# Nanobody design against a YlxR domain-containing protein

The target is the YlxR domain-containing protein from Actinomycetes bacterium, and the binder is a nanobody (VHH).

Target sequence: MPIPIRSCIACRKRENYSELLRVVRVGNQVLPDEDHRKFGRGAWLHRNCFDLAKERRSFQRAFRTDESLSMEPLEKFLNN

Starting design: QVQLVESGGGLVQAGASLRLSCAASGSTDGIYVWEAGWYRQAPGKQRELVAAIDTYTGKANYADSVKGRFTISRDRAKNMVYLQMNSLKPEDTAVYYCNFDIYLNGEEYESWGQGTQVTVSS

The two are predicted to dock like this:
């Protein structure tokens, strides 16, 4: 069976999806989704690529928006 | 090169059911679909996500307006995705579109279908 592969939105490396965190956009916020159950289409990210994703505007590209996105919920999650 | 084709739309009375299908066609050898979604667009409104499914795990998520009435599912071997729509209401009237996230021939991209009309009369 093929392994489910996703690309990290920041560094673009292809990984087994278990190596990546799913995130979704809700309004103007980016939320973590560990159990893959939040409503929305997902973007996938290495936990250690958060700063790179901010630098490259990876969340805006992945969610196809020029609007400002708040990563505060995701940042709090990653700092726990 | 991959094209998506929706089918199963139509005109029904409120309370009825419809089942939509979405199939990939064209040069699909080696295709890998990671996620799929159904969207809908009523006249004068923005297109909205209705349901999405992780095609490997089968995990699904739904808009609040359709929870308990609609079920998204997939046949991974056939690269098909379905939307079972029960207890249809006039407000479900829209063109329904499917969308796949695709990896094929070393490229990642999304593909959209042309849409299928669902009309629910009171």
């Amino acid at each position: 069976m093929p392994i489910p592969i996703r690309s990290c939105i920041a560094c673009r490396k292809r990984e087994n999806y278990s190596e990546l965190l799913r995130v979704v956009r809700v309004g103007n916020q980016v939320l973590p989704d560990e159990d893959h159950r939040k409503f929305g289409r997902g973007a996938w990210l290495h936990r250690n690529c958060f700063d790179l994703a901010k630098e490259r505007r990876s969340f805006q590209r992945a969610f196809r928006t020029d609007e400002s996105l708040s990563m505060e919920p995701l940042e709090k999650f990653l700092n726990n | 090169q991959v094209q998506l084709v929706e089918s199963g739309g139509g005109l029904v009375q409120a309370g009825a059911s419809l089942r939509l299908s979405c199939a990939a066609s064209g040069s699909t050898d080696g295709i890998y679909v990671w996620e799929a979604g159904w969207y809908r667009q009523a006249p004068g409104k923005q297109r909205e996500l209705v349901a999405a499914i992780d095609t490997y795990t089968g995990k699904a998520n739904y808009a609040d307006s359709v929870k308990g009435r609609f079920t998204i599912s997939r046949d991974r071997a056939k690269n098909m995705v379905y939307l079972q729509m029960n207890s249809l209401k006039p407000e479900d009237t829209a063109v329904y579109y499917c969308n796949f996230d695709i990896y094929l021939n070393g490229e990642e991209y999304e593909s959209w279908g042309q849409g299928t009309q669902v009309t629910v009369s009171s």

All structures here are computed models, and whether a mutation strengthened, weakened or preserved binding was also judged by computation, not measured at the bench.

## 1. N99->Y

The first mutation changed N99, in CDR3, to tyrosine. This mutant is expected to be a much weaker binder than the starting design, which stayed the best design so far. N99 had hydrogen-bonded to the target's R41, a loop residue; with Y99 the model gave no reliable placement of the nanobody. Tyrosine is also polar, so its greater bulk is the likelier problem.

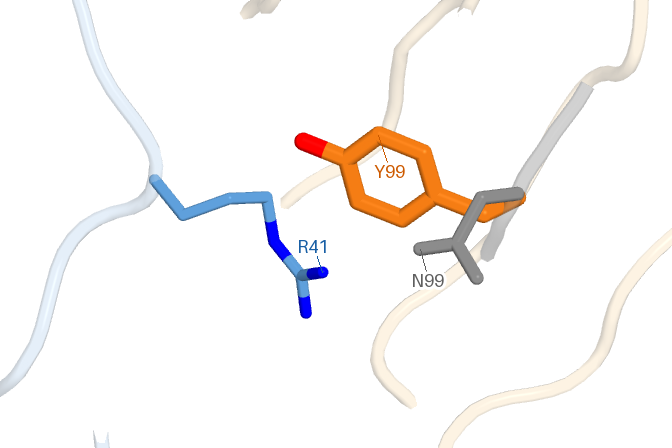
Close-up of N99->Y, with the old side chain in gray, the new one in orange and the target's R41 in blue. In every panel, a dashed line is a polar contact in that particular model; the text counts only contacts that most of the models share.

## 2. A52->D

In CDR2, A52 was replaced by aspartate in the starting design. The prediction was again a much weaker binder, so the mutation was dropped. A52 had only grazed G40 and R41 in a target loop, and the mutant had no dependable pose. A negative charge near R41 might sound helpful, but the larger, charged side chain probably did not suit a place filled by a small alanine.

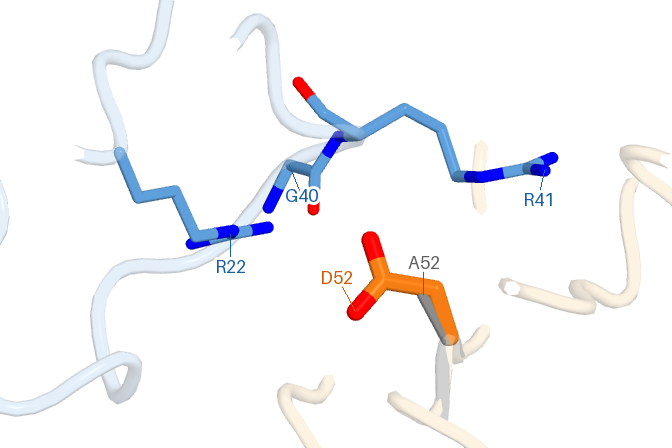
Close-up of A52->D, with the mutant laid onto the earlier design's pose and the target's R22, G40 and R41 drawn.

## 3. G37->L

This mutation put leucine in place of G37 in CDR1. Much weaker binding was expected of the mutant, and the starting design was kept. The glycine had made only slight contact with the target's R41. Once leucine was there, the modelled complex could no longer be trusted. Glycine has no side chain, so the added bulk was probably hard to accommodate.

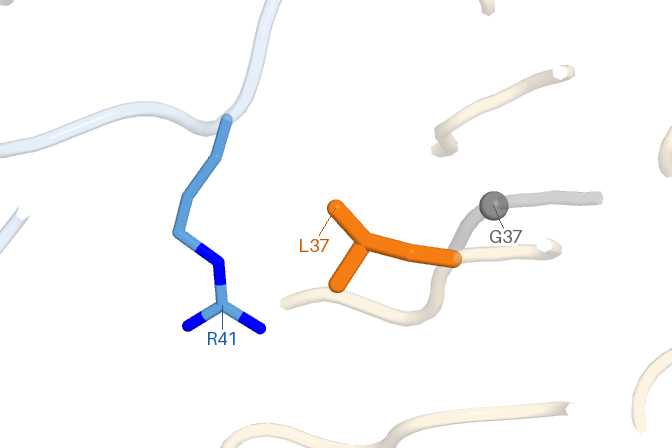
Close-up of G37->L beside the target's R41.

## 4. E35->D

Also in CDR1, E35 became aspartate, which keeps the negative charge on a shorter side chain. The mutant is expected to be a weaker binder, though the drop was less severe than in the earlier trials; it was not carried forward. E35 had formed salt bridges with the target's R22 and R41, lain against R41 and hydrogen-bonded to the backbone of G42. No confident arrangement replaced these contacts. The shorter reach of aspartate may be why.

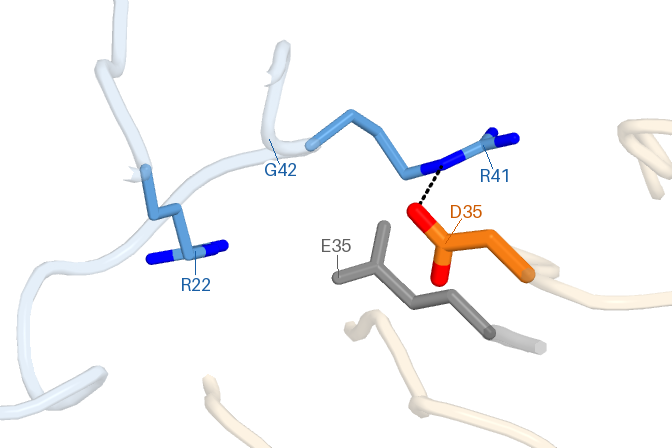
Close-up of E35->D with the target's R22, R41 and G42.

## 5. D54->N

D54, in CDR2, was changed to asparagine, nearly the same size but uncharged. A much weaker binder was predicted, and the starting design remained the best so far. D54 had made a salt bridge with R6, on a target strand. Asparagine cannot form one, and the model did not settle on a credible pose. Loss of the negative charge is the simplest explanation.

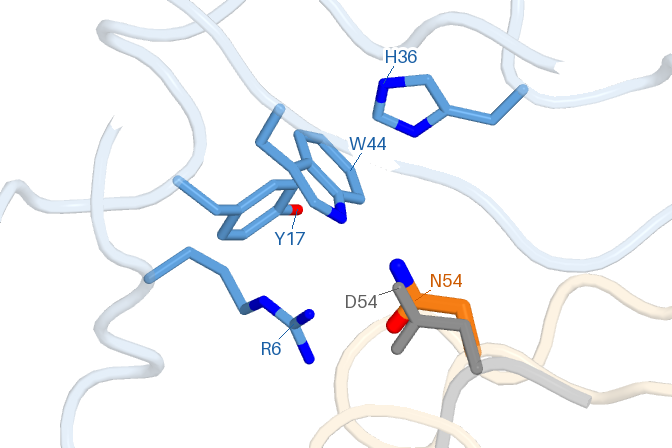
Close-up of D54->N with the target's R6, Y17, H36 and W44.

## 6. K59->I

Here K59, toward the end of CDR2, was swapped for isoleucine. The mutant is expected to be a much stronger binder than the starting design, and it became the best design so far. K59 had hydrogen-bonded to the backbone of D35 in a target loop; I59 gave that up and rested against the neighboring H36 instead. A compact, apolar side chain seems to suit this spot better than a long, positively charged one, with the target's R37 and K38 close by in sequence.

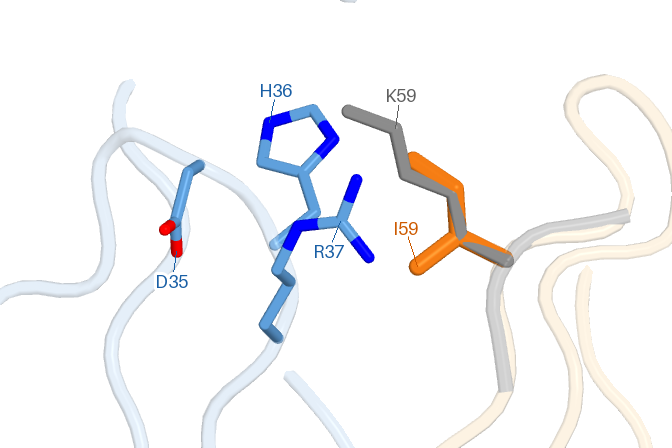
Close-up of K59->I with the target's D35, H36 and R37.

## 7. E108->D

With I59 in place, E108 in CDR3 was shortened to aspartate. Much weaker binding was predicted, so E108 was retained. It had hydrogen-bonded to S7 and formed salt bridges with R12 and R14, all on target strands. D108 kept S7 and R14 but lost R12. Elsewhere, the binder's W34 gained contact with W44 while T57 lost Y17. As the charge was unchanged, the shorter side chain is the probable cause.

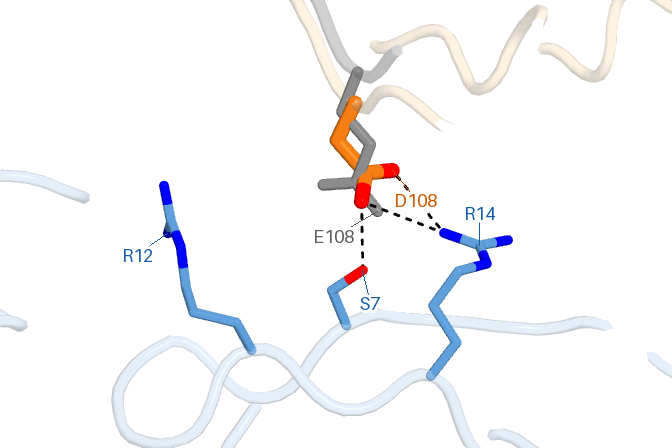
Close-up of E108->D with the target's S7, R12 and R14.

## 8. Y109->E

The neighboring CDR3 residue, Y109, was mutated to glutamate. This mutant, too, is expected to be a much weaker binder, and the best design so far was unchanged. Neither Y109 nor E109 had a lasting contact with the target. The shifts were elsewhere: Y103 gained a hydrogen bond to R14, but Y32 lost its bond to the backbone of I5 and E108 its salt bridge with R14. The contacts do not show why a residue away from the target mattered so much.

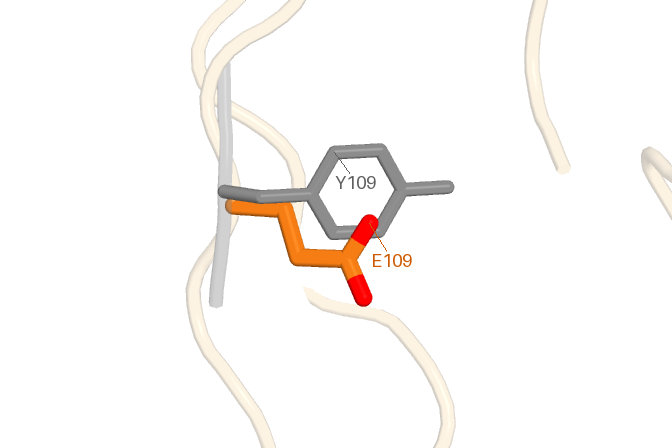
Close-up of Y109->E, where no target residue is close enough to be drawn.

## 9. Y103->W

Y103, in CDR3, was exchanged for tryptophan, a larger aromatic. The mutant was predicted to be a weaker binder, by a plain rather than a drastic margin, and was set aside. Both side chains lay against the target's R14, so that contact cannot account for the result. W34 gained a backbone hydrogen bond to R6, while E35 lost one from its own backbone to R41 and E108 lost its salt bridge with R14. Tryptophan's extra size may have disturbed these neighbors.

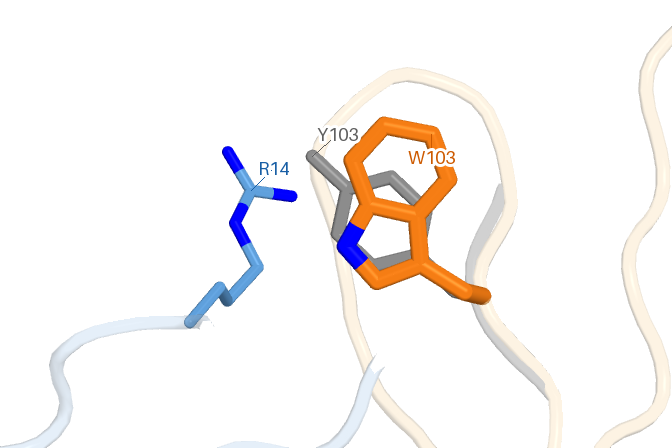
Close-up of Y103->W with the target's R14.

## 10. I59->F

The isoleucine at position 59 was next replaced by phenylalanine. A much weaker binder is expected, and I59 stayed. Where I59 had touched the target's H36, F59 held no lasting contact. Two hydrogen bonds to the target's backbone also went: Y32 to I5 and N61 to K38. Phenylalanine is apolar as well, so its larger, flat ring is the more likely difficulty.

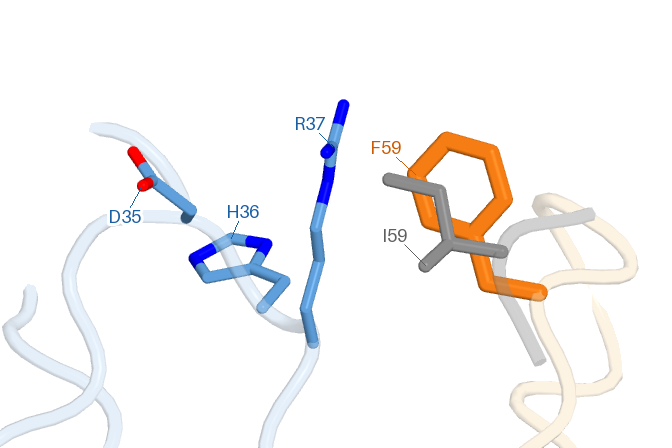
Close-up of I59->F with the target's D35, H36 and R37.

## 11. A36->I

A36, in CDR1 between E35 and G37, was changed to isoleucine. Binding was predicted to be much weaker, and the best design so far kept its alanine. A36 had made no more than passing contact with the target's R41, and the mutant yielded no trustworthy pose. Little direct contact was at stake, so the extra bulk probably disturbed its surroundings.

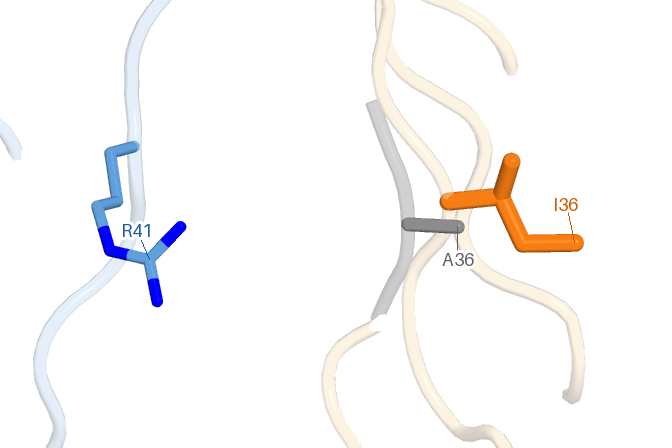
Close-up of A36->I with the target's R41.

## 12. E108->K

This time E108 became lysine, reversing its charge. The mutant is expected to be a much weaker binder and was rejected. The hydrogen bond to S7 and the salt bridges with R12 and R14 all disappeared. K108 hydrogen-bonded to the backbone of the target's A62 instead, and the binder's E107 picked up a salt bridge with R12. Contacts from Y32 to I5, I59 to H36 and Y103 to R14 were lost too. A positive charge would be expected to repel the arginines that E108 had paired with.

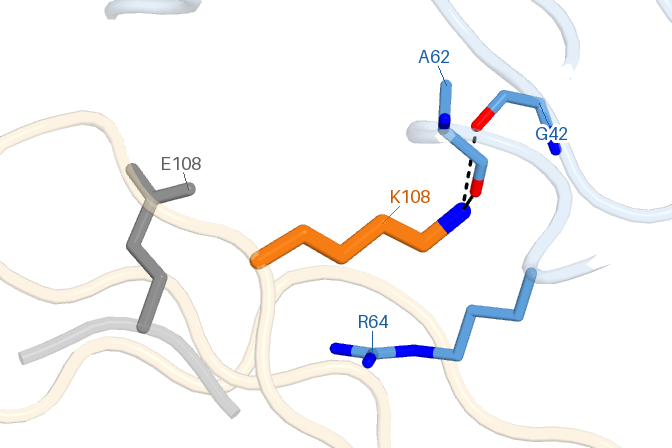
Close-up of E108->K, with the old binder laid onto the new pose and the target's G42, A62 and R64 drawn.

## 13. D54->Y

At D54 in CDR2, the mutation was to tyrosine. Its predicted binding was much weaker than that of the best design so far, which kept the aspartate. The salt bridge with the target's R6 was no longer available, and the complex had no convincing pose. Tyrosine can form hydrogen bonds, but it does not supply the negative charge that R6 had been paired with.

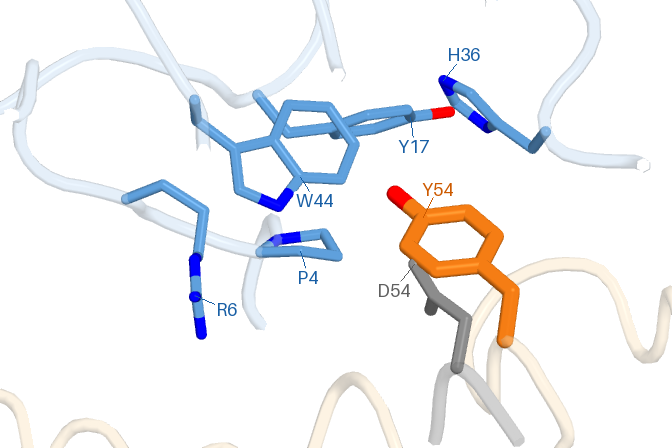
Close-up of D54->Y with the target's P4, R6, Y17, H36 and W44.

## 14. D54->W

Tryptophan was then tried at the same position. The outcome was another mutant expected to bind much more weakly, and D54 was kept. Once more the salt bridge with R6 had no replacement, and the predicted placement was unreliable. A large, neutral aromatic appears to be a poor substitute for a small acid facing an arginine.

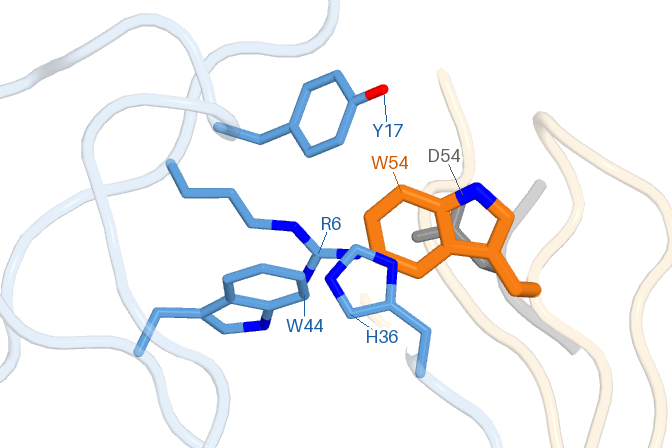
Close-up of D54->W with the target's R6, Y17, H36 and W44.

## 15. I59->S

I59 was replaced by serine, which is small and polar. The mutant is expected to be a much weaker binder, so isoleucine was retained. Its contact with the target's H36 had no dependable successor, since the model found no firm pose. Serine offers little apolar surface, which probably explains the loss.

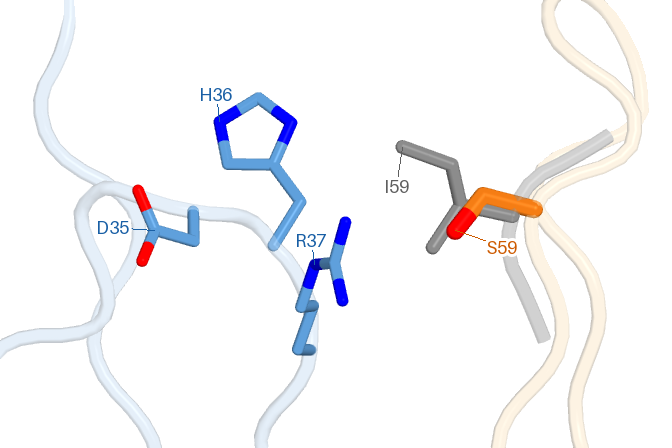
Close-up of I59->S with the target's D35, H36 and R37.

## 16. Y56->D

In CDR2, Y56 was changed to aspartate. The prediction was a much stronger binder, and this mutant, carrying both I59 and D56, became the best design so far. Y56 had rested against P4 in a target loop. D56 kept that contact and added a salt bridge with R6, the arginine already paired with D54. A second negative charge beside R6 is the likely source of the gain.

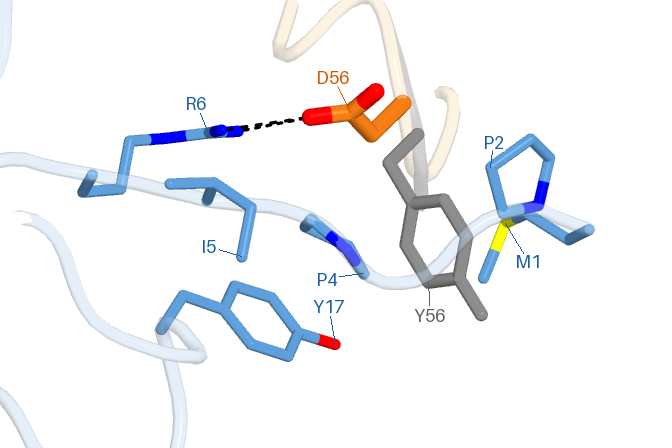
Close-up of Y56->D with the target's M1, P2, P4, I5, R6 and Y17.

## 17. Y32->F

Y32, in CDR1, lost only its hydroxyl group on becoming phenylalanine. Much weaker binding is expected, and the tyrosine stayed. Y32 had hydrogen-bonded to R6 and to the backbone of I5 while lying against I5. F32 made only light contact with I5, R6 and R14. Phenylalanine's side chain cannot hydrogen-bond, so the hydroxyl appears to matter here.

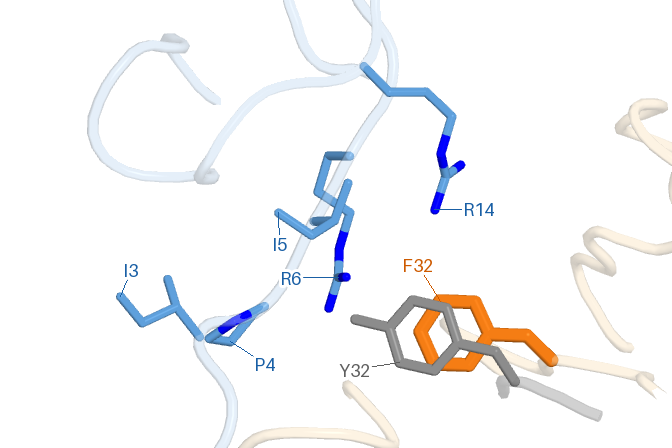
Close-up of Y32->F with the target's I3, P4, I5, R6 and R14.

## 18. Y103->D

Y103 was mutated again, now to aspartate. This gave a much weaker predicted binder, and Y103 was kept. The tyrosine had lain against the target's R14; D103 formed a salt bridge with that same arginine. The new charge pair evidently did not make up for what was lost, perhaps the broad aromatic surface.

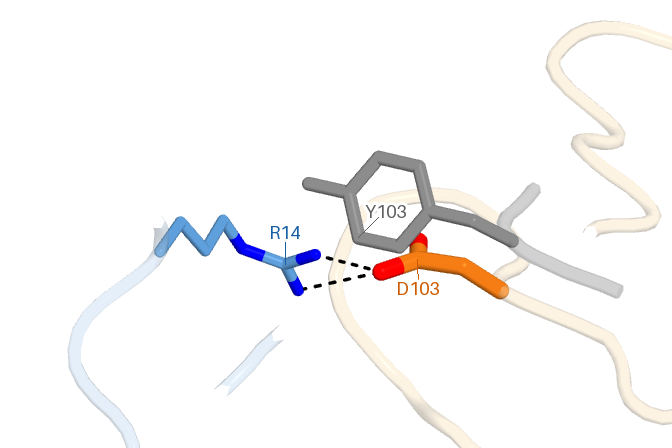
Close-up of Y103->D with the target's R14.

## 19. I59->V

The last mutation trimmed I59 to valine. The mutant is expected to bind about as well as the best design so far, which was kept. I59 had rested against H36, whereas V59 touched H36 and R37 only lightly. The two side chains are similar, both branched and apolar, which fits the near-equal result.

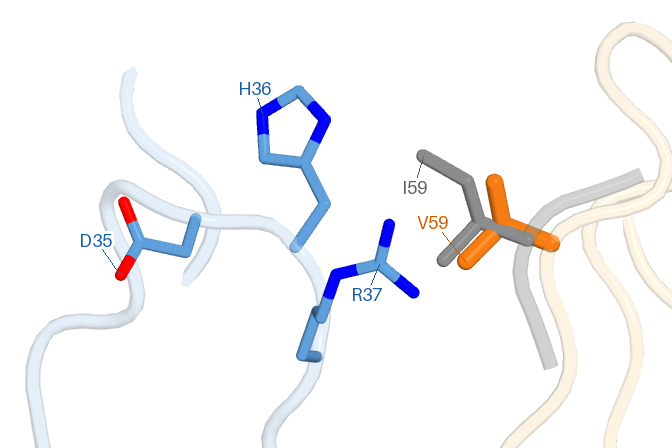
Close-up of I59->V with the target's D35, H36 and R37.

The overall best was therefore the mutant from trial 16, which differs from the starting design by K59->I and Y56->D and is expected to be a much stronger binder.

Final design: QVQLVESGGGLVQAGASLRLSCAASGSTDGIYVWEAGWYRQAPGKQRELVAAIDTDTGIANYADSVKGRFTISRDRAKNMVYLQMNSLKPEDTAVYYCNFDIYLNGEEYESWGQGTQVTVSS

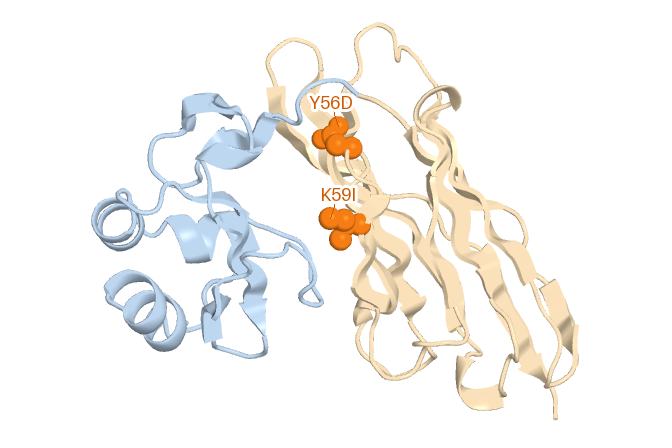
The whole final complex, with the target in pale blue, the nanobody in pale orange and the side chains that differ from the start as orange spheres.

## What this target wants from a binder

The site is rich in arginine, and the predictions favor well-placed acids on the binder. D54 and D56 both pair with the target's R6. At 54, asparagine, tyrosine and tryptophan were all predicted to be much worse. E35 serves R22 and R41, and E108 serves R12 and R14; at both positions aspartate was not an adequate stand-in, so length seems to count as well as charge. Lysine at 108 also fared badly.

More acid is not always better. Aspartate at 52 or 103 and glutamate at 109 were all predicted to weaken binding greatly, even though D103 did reach an arginine.

Position 59, facing H36, favors a compact, branched, apolar side chain: isoleucine and valine looked equivalent, while lysine, serine and phenylalanine looked much worse. Position 32 favors tyrosine with its hydroxyl, and position 103 favors tyrosine over both tryptophan and aspartate.

Near R41, the predictions favor keeping A36, G37 and A52 small and leaving N99 as it is, though only one replacement was tried at each. Y109 is also best left alone, for reasons the contacts do not reveal.

Other modelled contacts, including D101 with R41, E110 with R64, and L49 and N61 with the loop around F39 and G40, were never mutated, so their importance remains untested.